# Designing a nanobody against a probable addiction module antidote protein

The nanobody covers a mostly helical surface on a probable addiction module antidote protein from the Telluria group, where nonpolar side chains lie beside a cluster of acidic ones. All structures and binding outcomes here are computed predictions, not measurements.

Target sequence: MTVKTQTSQPHDEVVADMLRSDPEFRAAMINEVMLDGDHADMLILLRQLTLAEGGMKVIAERTGLNETALYRLMSAKGNPSLKNFSKLLDSLNLQLAVVAKRETVAA

Starting nanobody: QVQLQESGGGLVQPGGSLRLSCAASGRIGSRSLVSWFRQAPGKEREFVAVARWRRGSAFYADSVQGRFTVSRDDAKNTVYLQMNSLKPEDTAVYYCAIMDIDEDGRTDLYWGQGTQVTVSA

A model of the two together, with the target as the first chain:
Amino acid sequence: MTVKTQTSQPHDEVVADMLRSDPEFRAAMINEVMLDGDHADMLILLRQLTLAEGGMKVIAERTGLNETALYRLMSAKGNPSLKNFSKLLDSLNLQLAVVAKRETVAA
Amino acid sequence: QVQLQESGGGLVQPGGSLRLSCAASGRIGSRSLVSWFRQAPGKEREFVAVARWRRGSAFYADSVQGRFTVSRDDAKNTVYLQMNSLKPEDTAVYYCAIMDIDEDGRTDLYWGQGTQVTVSA
């Protein structure tokens, strides 16, 4: 089998199918981009999770935010408040946690 | 377009080790994520590990945490999965995948063809 990801479906729906089918993958992927501090990629990936959970309308209902606000805050240039970010994570069955930083190994 | 080639699978005894390679041809963007998945006969595909293609630590599925490690060779445009302390339950076809994120926030997924890992006495 060669590369099989370019289908007639929108690319976002292929990614959403993968995220929907594996809860460990969804959490690990978000954590990976959060560790390197890439705000834009984190927001883009949260949009993919929204698709996996049934789309913006479903998440709007869960969070109490309107769909336009959700699209804006999950754009690459979005800047959600901590409160709205927490609501979004809760709606995706995720929660914020902090861990102590480990000592870095000398380069 | 990105093409992926997994290699390094084979037959190994329980407790043994293998190193899988995911070699890419073509341009891999700086934002890309690489993931490893596996699928045993009659089972659904399951997540194994995810990391940035070029940098950083990886996250692992609980079932492999502490036994599997992602590493990289930028010169060869290759990501590795070091698998230690292998168990019969690790028997599966292993796939690498790249998730690319473009400027518009669209995501594309590229899969390799898979490499068979068999762990048996």

Numbering is sequential along each chain, not by an antibody scheme. Changed residues always belong to the nanobody, whose binding loops are CDR1 to CDR3, and the partners they touch belong to the target. Each round is compared with the parent sequence, the best design so far, and its changes carry forward only if they improve on it.

1. In CDR2, Arg52 forms salt bridges with the target's Asp36, Asp38 and Asp41; in CDR3, Thr107 touches Gln48 and Tyr110 grazes Thr5. What happens with leucine in place of Arg52, asparagine in place of Thr107 and valine in place of Tyr110? Computed binding goes down sharply, and no reliable complex emerges. Losing a positive charge among three aspartates is a plausible cause.

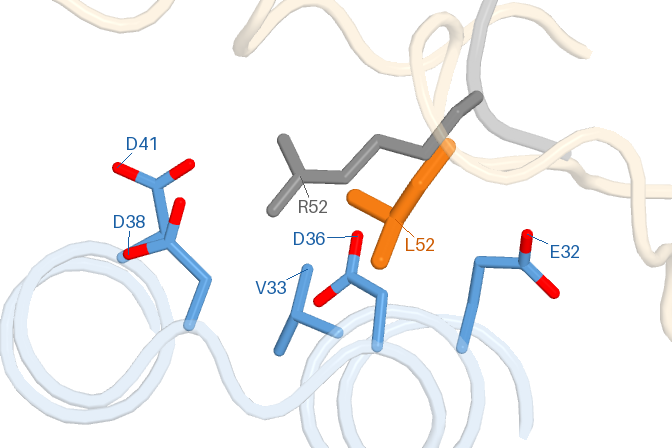
Leucine in place of Arg52, overlaid on the parent's pose near target Asp36, Asp38 and Asp41, with the old side chain gray, the new orange and target residues blue. Each close-up shows one of several predicted models, with close polar atoms joined by dashes; some don't hold up in repeat predictions, and the text doesn't count them.

2. Arg31 in CDR1 pairs with the target's Asp41, Arg55 in CDR2 pairs with Asp36, and Ile101 in CDR3 rests against Ile44. How do valine in place of Arg31, histidine in place of Arg55 and glycine in place of Ile101 fare? The variant underperforms badly in silico and cannot be placed with confidence. The loss of Arg31's charge may contribute, as may a more flexible CDR3.

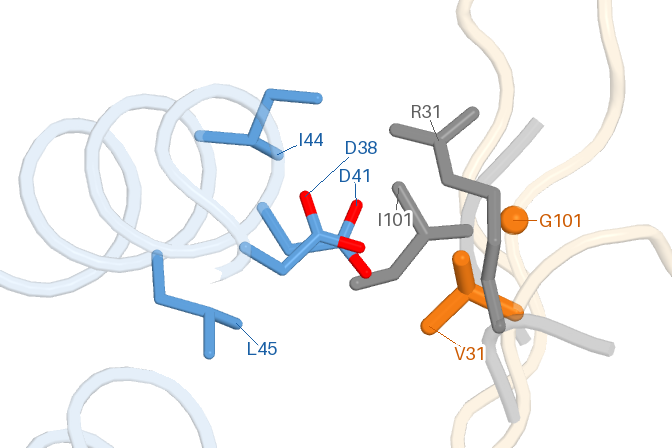
Valine in place of Arg31 and glycine in place of Ile101, overlaid on the parent's pose near target Asp41 and Ile44.

3. Arg52 bridges three target aspartates, while in CDR3 Met99 touches Met29 and Asp108 has no steady partner. What follows from lysine in place of Arg52, isoleucine in place of Met99 and serine in place of Asp108? Predicted affinity increases, and this becomes the parent sequence. The nanobody shifts: Lys52 keeps the Asp41 salt bridge, Arg31 picks up Asp38, and Ile99 meets Val15, Phe25 and Met29. A better nonpolar fit may outweigh lost contacts with Val33, Ile44 and Gln48.

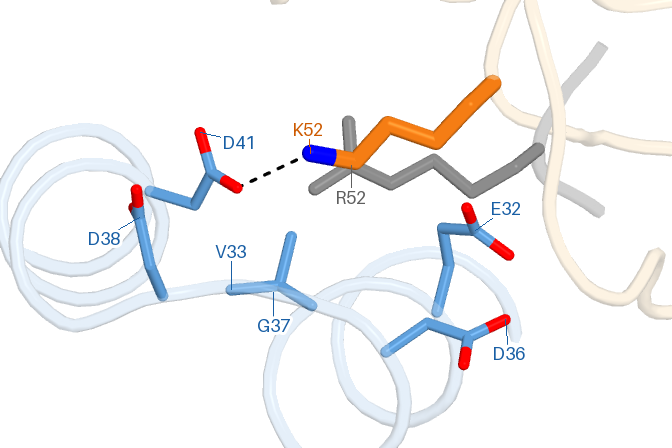
Lysine in place of Arg52, beside target Glu32, Asp36, Asp38 and Asp41.

4. Gly56 in CDR2 lacks a stable contact; in CDR3, Gly105 skims the target's Ile44, Arg47 and Ala76, and Leu109 lies against Val14 and Met18. What about serine in place of Gly56, leucine in place of Gly105 and tryptophan in place of Leu109? Computed binding goes down. Leu105 meets Ile44 and Ala76, while Trp109 moves onto Val15, Phe25 and Met29. Its bulk may force the accompanying shift in pose.

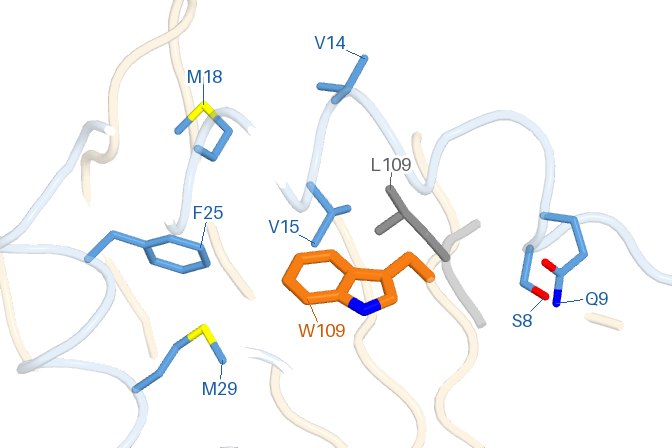
Tryptophan in place of Leu109, with target Val14, Val15, Met18, Phe25 and Met29.

5. Leu109 covers the target's Val14 and Met18, and Tyr110 now touches Thr7. What do glutamine in place of Leu109 and glutamate in place of Tyr110 do? Together they are predicted to be harmful. Gln109 keeps both partners, but Glu110 has none, and framework Trp111 leaves Met18. A polar amide probably suits this greasy patch less well than leucine.

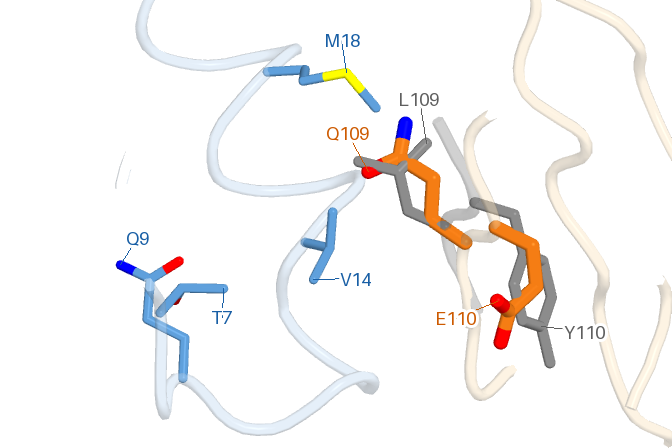
Glutamine in place of Leu109 and glutamate in place of Tyr110, near target Thr7, Val14 and Met18.

6. Lys52 engages the target's Glu32 and Asp41, Thr107 contacts His11 and Val15, and Ser108 brushes His11. How does the design respond to arginine in place of Lys52, valine in place of Thr107 and aspartate in place of Ser108? Predicted affinity barely moves, so the parent sequence stays. Arg52 adds an Asp36 salt bridge and Asp108 hydrogen-bonds to His11, but Arg31 loses Asp38. Undoing two of round 3's changes at little cost hints that Ile99 mattered there, though Val107 clouds the comparison.

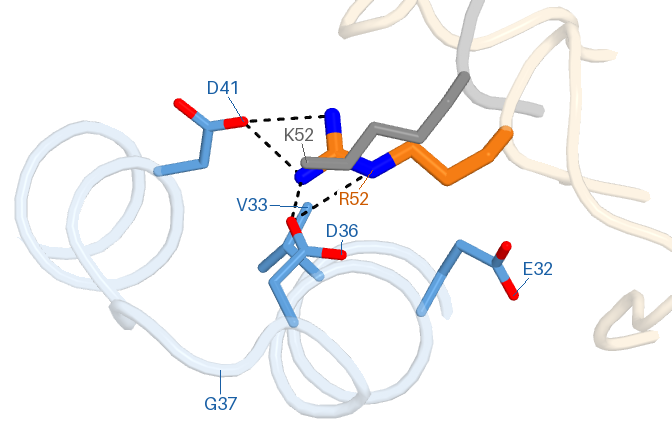
Arginine in place of Lys52, beside target Glu32, Asp36 and Asp41.

7. Val50 in CDR2 sits against the target's Ala28, Gly105 skims Ile44, and Tyr110 touches Thr7. What comes of glutamate in place of Val50, valine in place of Gly105 and tryptophan in place of Tyr110? By the model, the variant is far less likely to bind, and its position is uncertain. Glutamate probably fits poorly between nonpolar residues and the target's negative Glu32.

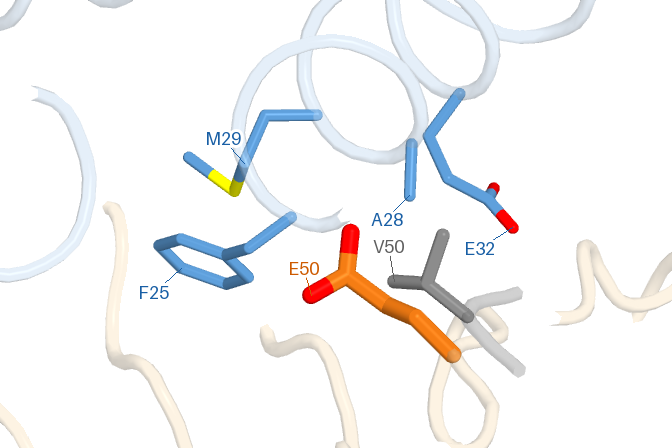
Glutamate in place of Val50, with target Phe25, Ala28, Met29 and Glu32.

8. Ile101 now only grazes the target's Ile44, while Thr107 touches Val15 and hydrogen-bonds to the His11 backbone. What is the effect of threonine in place of Ile101 and serine in place of Thr107? The pair is predicted to be harmless but brings no gain and is not kept. Ser107 bonds to Asp12 and Gln48, perhaps offsetting Lys52's lost hydrogen bond to Glu32.

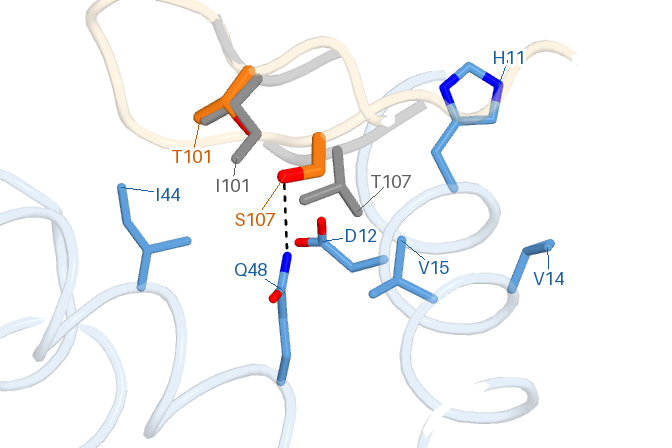
Serine in place of Thr107 and threonine in place of Ile101, near target Asp12, Ile44 and Gln48.

9. Phe59 in CDR2 spans the target's Ala28, Asn31, Glu32 and Leu35; in CDR3, Asp104 brushes Arg47, Ala76 and Lys77, and Ser108 grazes His11. What happens with leucine in place of Phe59, histidine in place of Asp104 and alanine in place of Ser108? Predicted affinity decreases. Leu59 keeps the same partners, His104 has none and Ala108 meets Pro10, so the contacts offer no clear explanation.

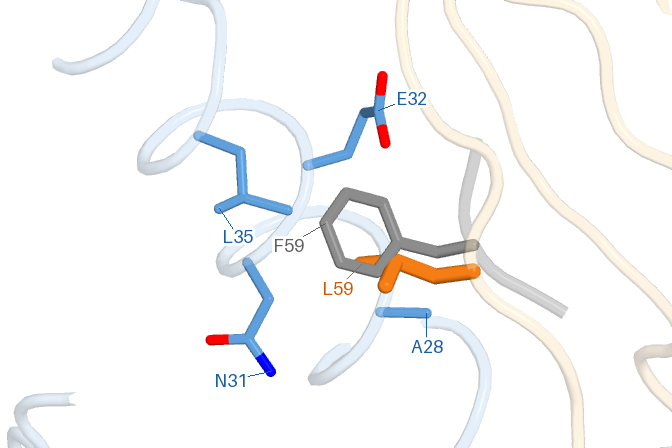
Leucine in place of Phe59, against target Ala28, Asn31, Glu32 and Leu35.

10. Ser35 in CDR1 just reaches the target's Phe25, Ile99 contacts Val15, Phe25 and Met29, and Arg106 in CDR3 leans on His11. How do valine in place of Ser35, tyrosine in place of Ile99 and serine in place of Arg106 fare? They underperform in silico. Val35 settles against Phe25, Tyr99 trades Phe25 for Leu45, and Ser106 loses contact. The large ring may drive the shift that takes Leu109 off Val14.

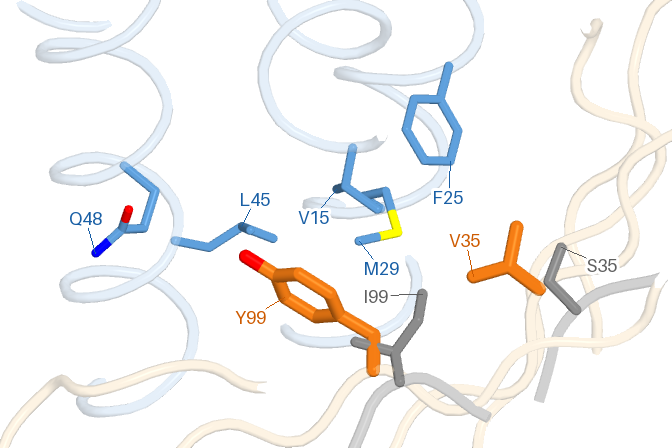
Tyrosine in place of Ile99 and valine in place of Ser35, with target Val15, Phe25, Met29 and Leu45.

11. Leu33 in CDR1 touches the target's Met29 and Glu32, Ala58 in CDR2 grazes Glu32, and Asp104 brushes Arg47. What about isoleucine in place of Leu33, asparagine in place of Ala58 and glycine in place of Asp104? Computed binding goes down steeply. Gly104 bonds to Arg47, but Ile33 and Phe59 lose Glu32, and Val50 leaves Ala28. A looser fit along that helix may be responsible.

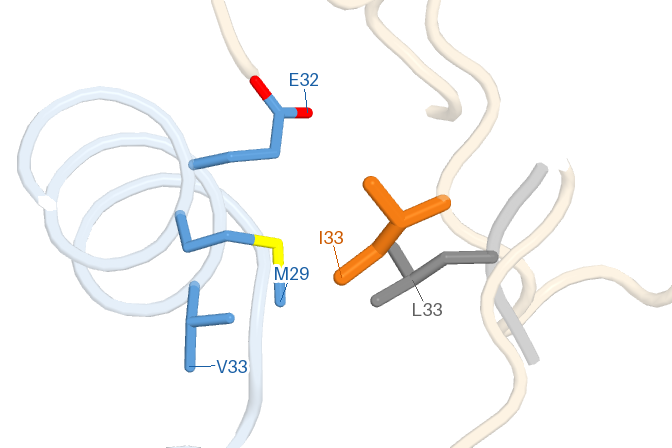
Isoleucine in place of Leu33, beside target Met29, Glu32 and Val33.

12. Ser57 in CDR2 lightly contacts the target's Glu32, and Leu109 covers Val14 and Met18. What follows from aspartate in place of Ser57 and tyrosine in place of Leu109? Binding becomes less likely, by the model. In a shifted pose, Tyr109 moves to Asp12 and Val15, and Trp111 leaves Met18. The ring may be too large, and Asp57 may repel Glu32.

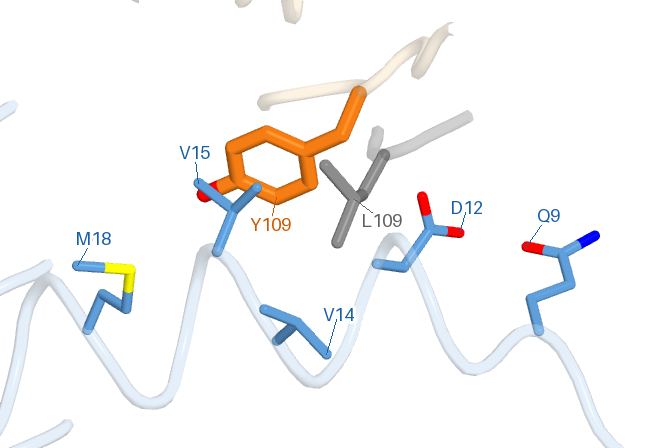
Tyrosine in place of Leu109, near target Asp12, Val14, Val15 and Met18.

13. Phe59 lies along the target's helix from Ala28 to Leu35, while Ile99 and Leu109 cover the patch around Phe25 and Met18. What do serine in place of Phe59, methionine in place of Ile99 and proline in place of Leu109 do? The combination is predicted to be harmful. The pose moves, and Ser59 hydrogen-bonds to Glu32 but gives up Asn31 and Leu35. Met99 misses Phe25 and Pro109 reaches only Val15, suggesting too little nonpolar coverage.

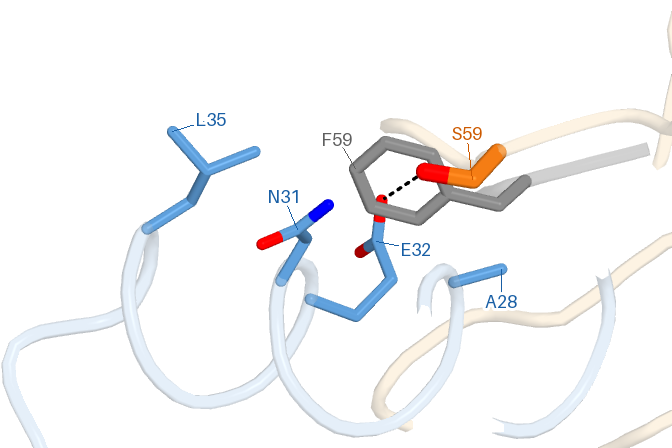
Serine in place of Phe59, with target Ala28, Asn31, Glu32 and Leu35.

14. Leu33 rests on the target's Met29 and Glu32, its CDR1 neighbor Val34 has no steady partner, and Ser57 grazes Glu32. What comes of arginine in place of Leu33, methionine in place of Val34 and lysine in place of Ser57? The variant outperforms the parent sequence in silico and replaces it. Arg33 forms salt bridges with Glu32 and Asp41, Lys57 skims Glu32 and Asp36, and Met34 stays off the target. Added positive charge facing the acidic cluster is the likely benefit.

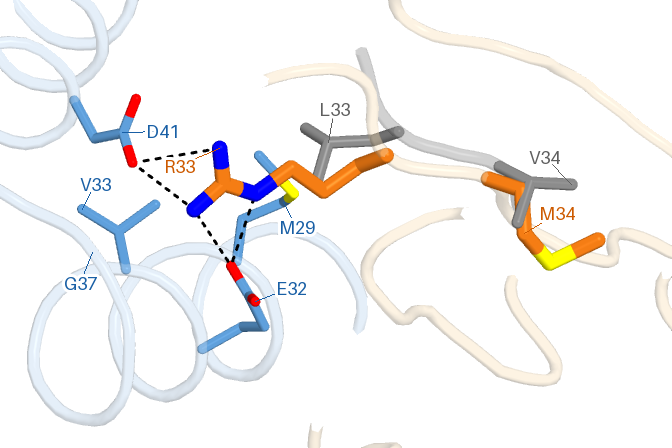
Arginine in place of Leu33 and methionine in place of Val34, with target Met29, Glu32 and Asp41.

15. Arg31 pairs with the target's Asp38 and Asp41, Gly105 skims Ile44, Arg47 and Ala76, and Ser108 brushes Pro10. How do isoleucine in place of Arg31, proline in place of Gly105 and glycine in place of Ser108 fare? Predicted affinity decreases. Ile31 loses both salt bridges, Pro105 meets Ser8 in a shifted pose, and Leu109 leaves Met18. As in round 2, the missing charge is a suspect.

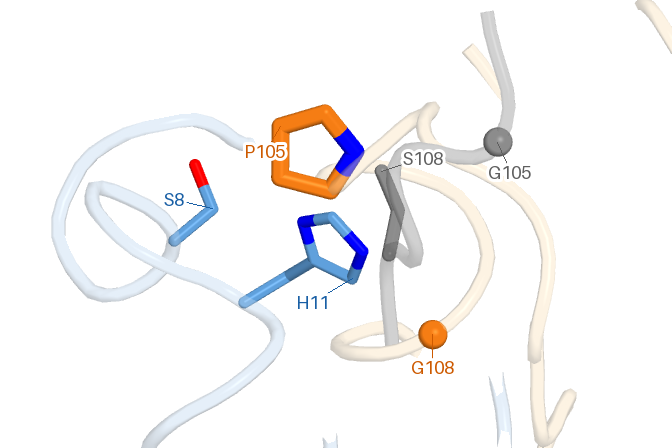
Proline in place of Gly105 and glycine in place of Ser108, near target Ser8 and His11, with the parent overlaid on the new pose.

16. Arg55 now only grazes the target's Asp36, and Ile101 rests against Ile44. What happens with histidine in place of Arg55 and threonine in place of Ile101? Computed binding goes up, and both changes join the parent sequence. His55 has no steady partner and Thr101 hardly reaches Ile44, so their own contacts do not explain the gain. Arg33 fits more closely against Asp41, possibly an indirect benefit.

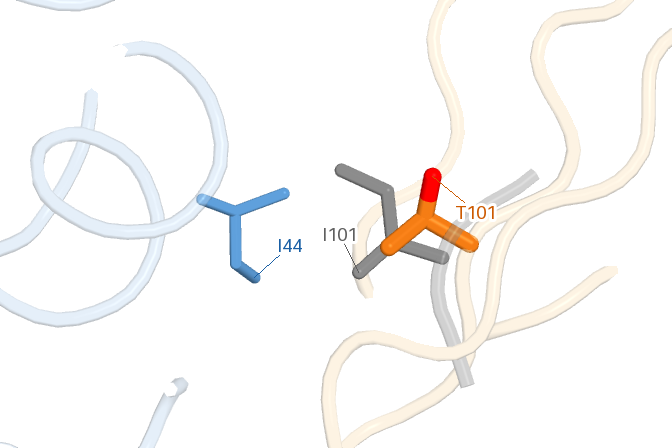
Threonine in place of Ile101, beside target Ile44.

17. Gly105 now makes a backbone hydrogen bond with the target's Arg47, while Tyr110 has no lasting contact. What is the effect of proline in place of Gly105 and phenylalanine in place of Tyr110? This design underperforms in silico. Pro105 loses the hydrogen bond, although Asp104 gains a salt bridge to Arg47, and Phe110 stays clear. Proline may restrict a loop shape that glycine allows.

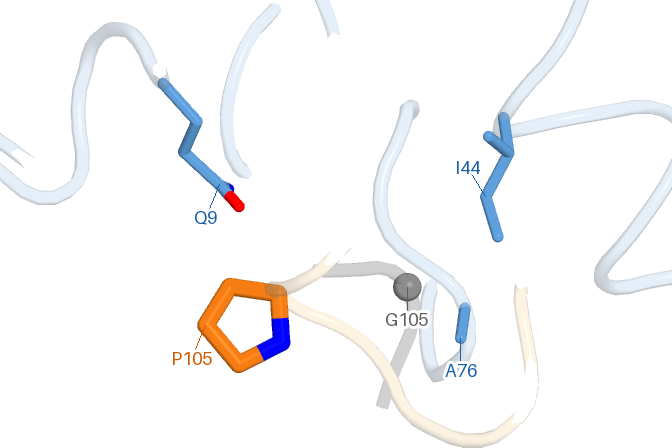
Proline in place of Gly105, with target Gln9, Ile44 and Ala76.

18. Val50 touches the target's Ala28, Asp104 brushes Ala76 and Lys77, and Thr107 skims His11, Asp12, Val15 and Gln48. What follows from leucine in place of Val50, serine in place of Asp104 and asparagine in place of Thr107? Predicted affinity decreases greatly. Leu50 extends to Met29 and Glu32, and Asn107 bonds to Asp12 and Gln48, but Arg33 sits less snugly and Lys52 loses its bond to the Asp36 backbone. The larger leucine may disturb these neighbors, though the loss of Asp104 could also matter.

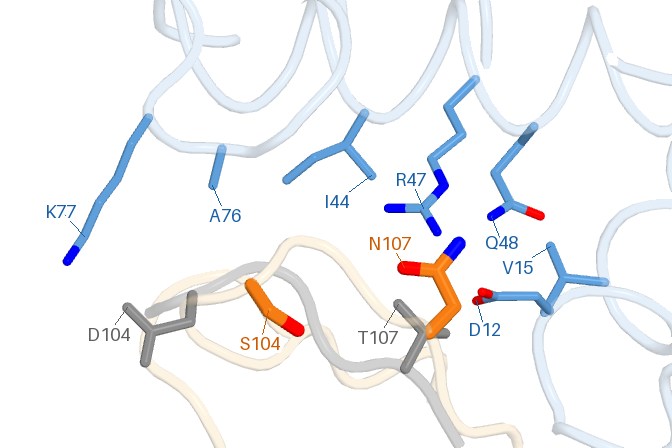
Asparagine in place of Thr107 and serine in place of Asp104, near target Asp12, Gln48, Ala76 and Lys77.

The best design comes from round 16 and also carries the changes of rounds 3 and 14. It far outperforms the starting nanobody in silico, with a confidently predicted interface.

Final nanobody: QVQLQESGGGLVQPGGSLRLSCAASGRIGSRSRMSWFRQAPGKEREFVAVAKWRHGKAFYADSVQGRFTVSRDDAKNTVYLQMNSLKPEDTAVYYCAIIDTDEDGRTSLYWGQGTQVTVSA

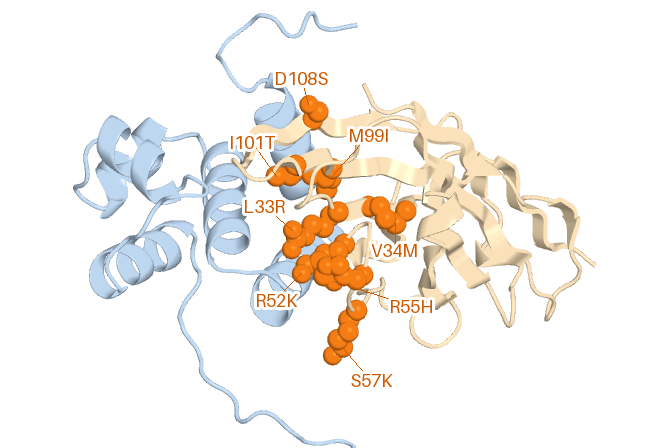
The final complex, with the target pale blue, the nanobody pale orange and side chains that differ from the start as orange spheres.

The predictions favor positive side chains facing the target's acidic cluster. The nanobody's Arg31 pairs with Asp38 and Asp41, its Arg33 pairs with Glu32 and Asp41, and its Lys52 and Lys57 contact Asp36. Arginine also appears acceptable at position 52, while Arg55 is dispensable.

They also favor closely fitted nonpolar residues. Framework Phe37, Phe47 and Trp111, never varied, together cover the target's Met18, Phe25 and Ala28. The loops supply a small Val50 against Ala28, an aromatic Phe59 along the helix to Leu35, a branched Ile99 against Phe25, and a medium-sized Leu109 over Val14 and Met18. Flexible Gly105 bonds to Arg47 through the backbone.

Because every round combines changes, each single-position lesson is an inference. With that caution, the predictions argue against removing the charge at nanobody positions 31 or 52, putting acidic or larger residues at 50, shrinking Phe59, placing a bulky ring at 99, or replacing Asp104, Gly105 or Leu109.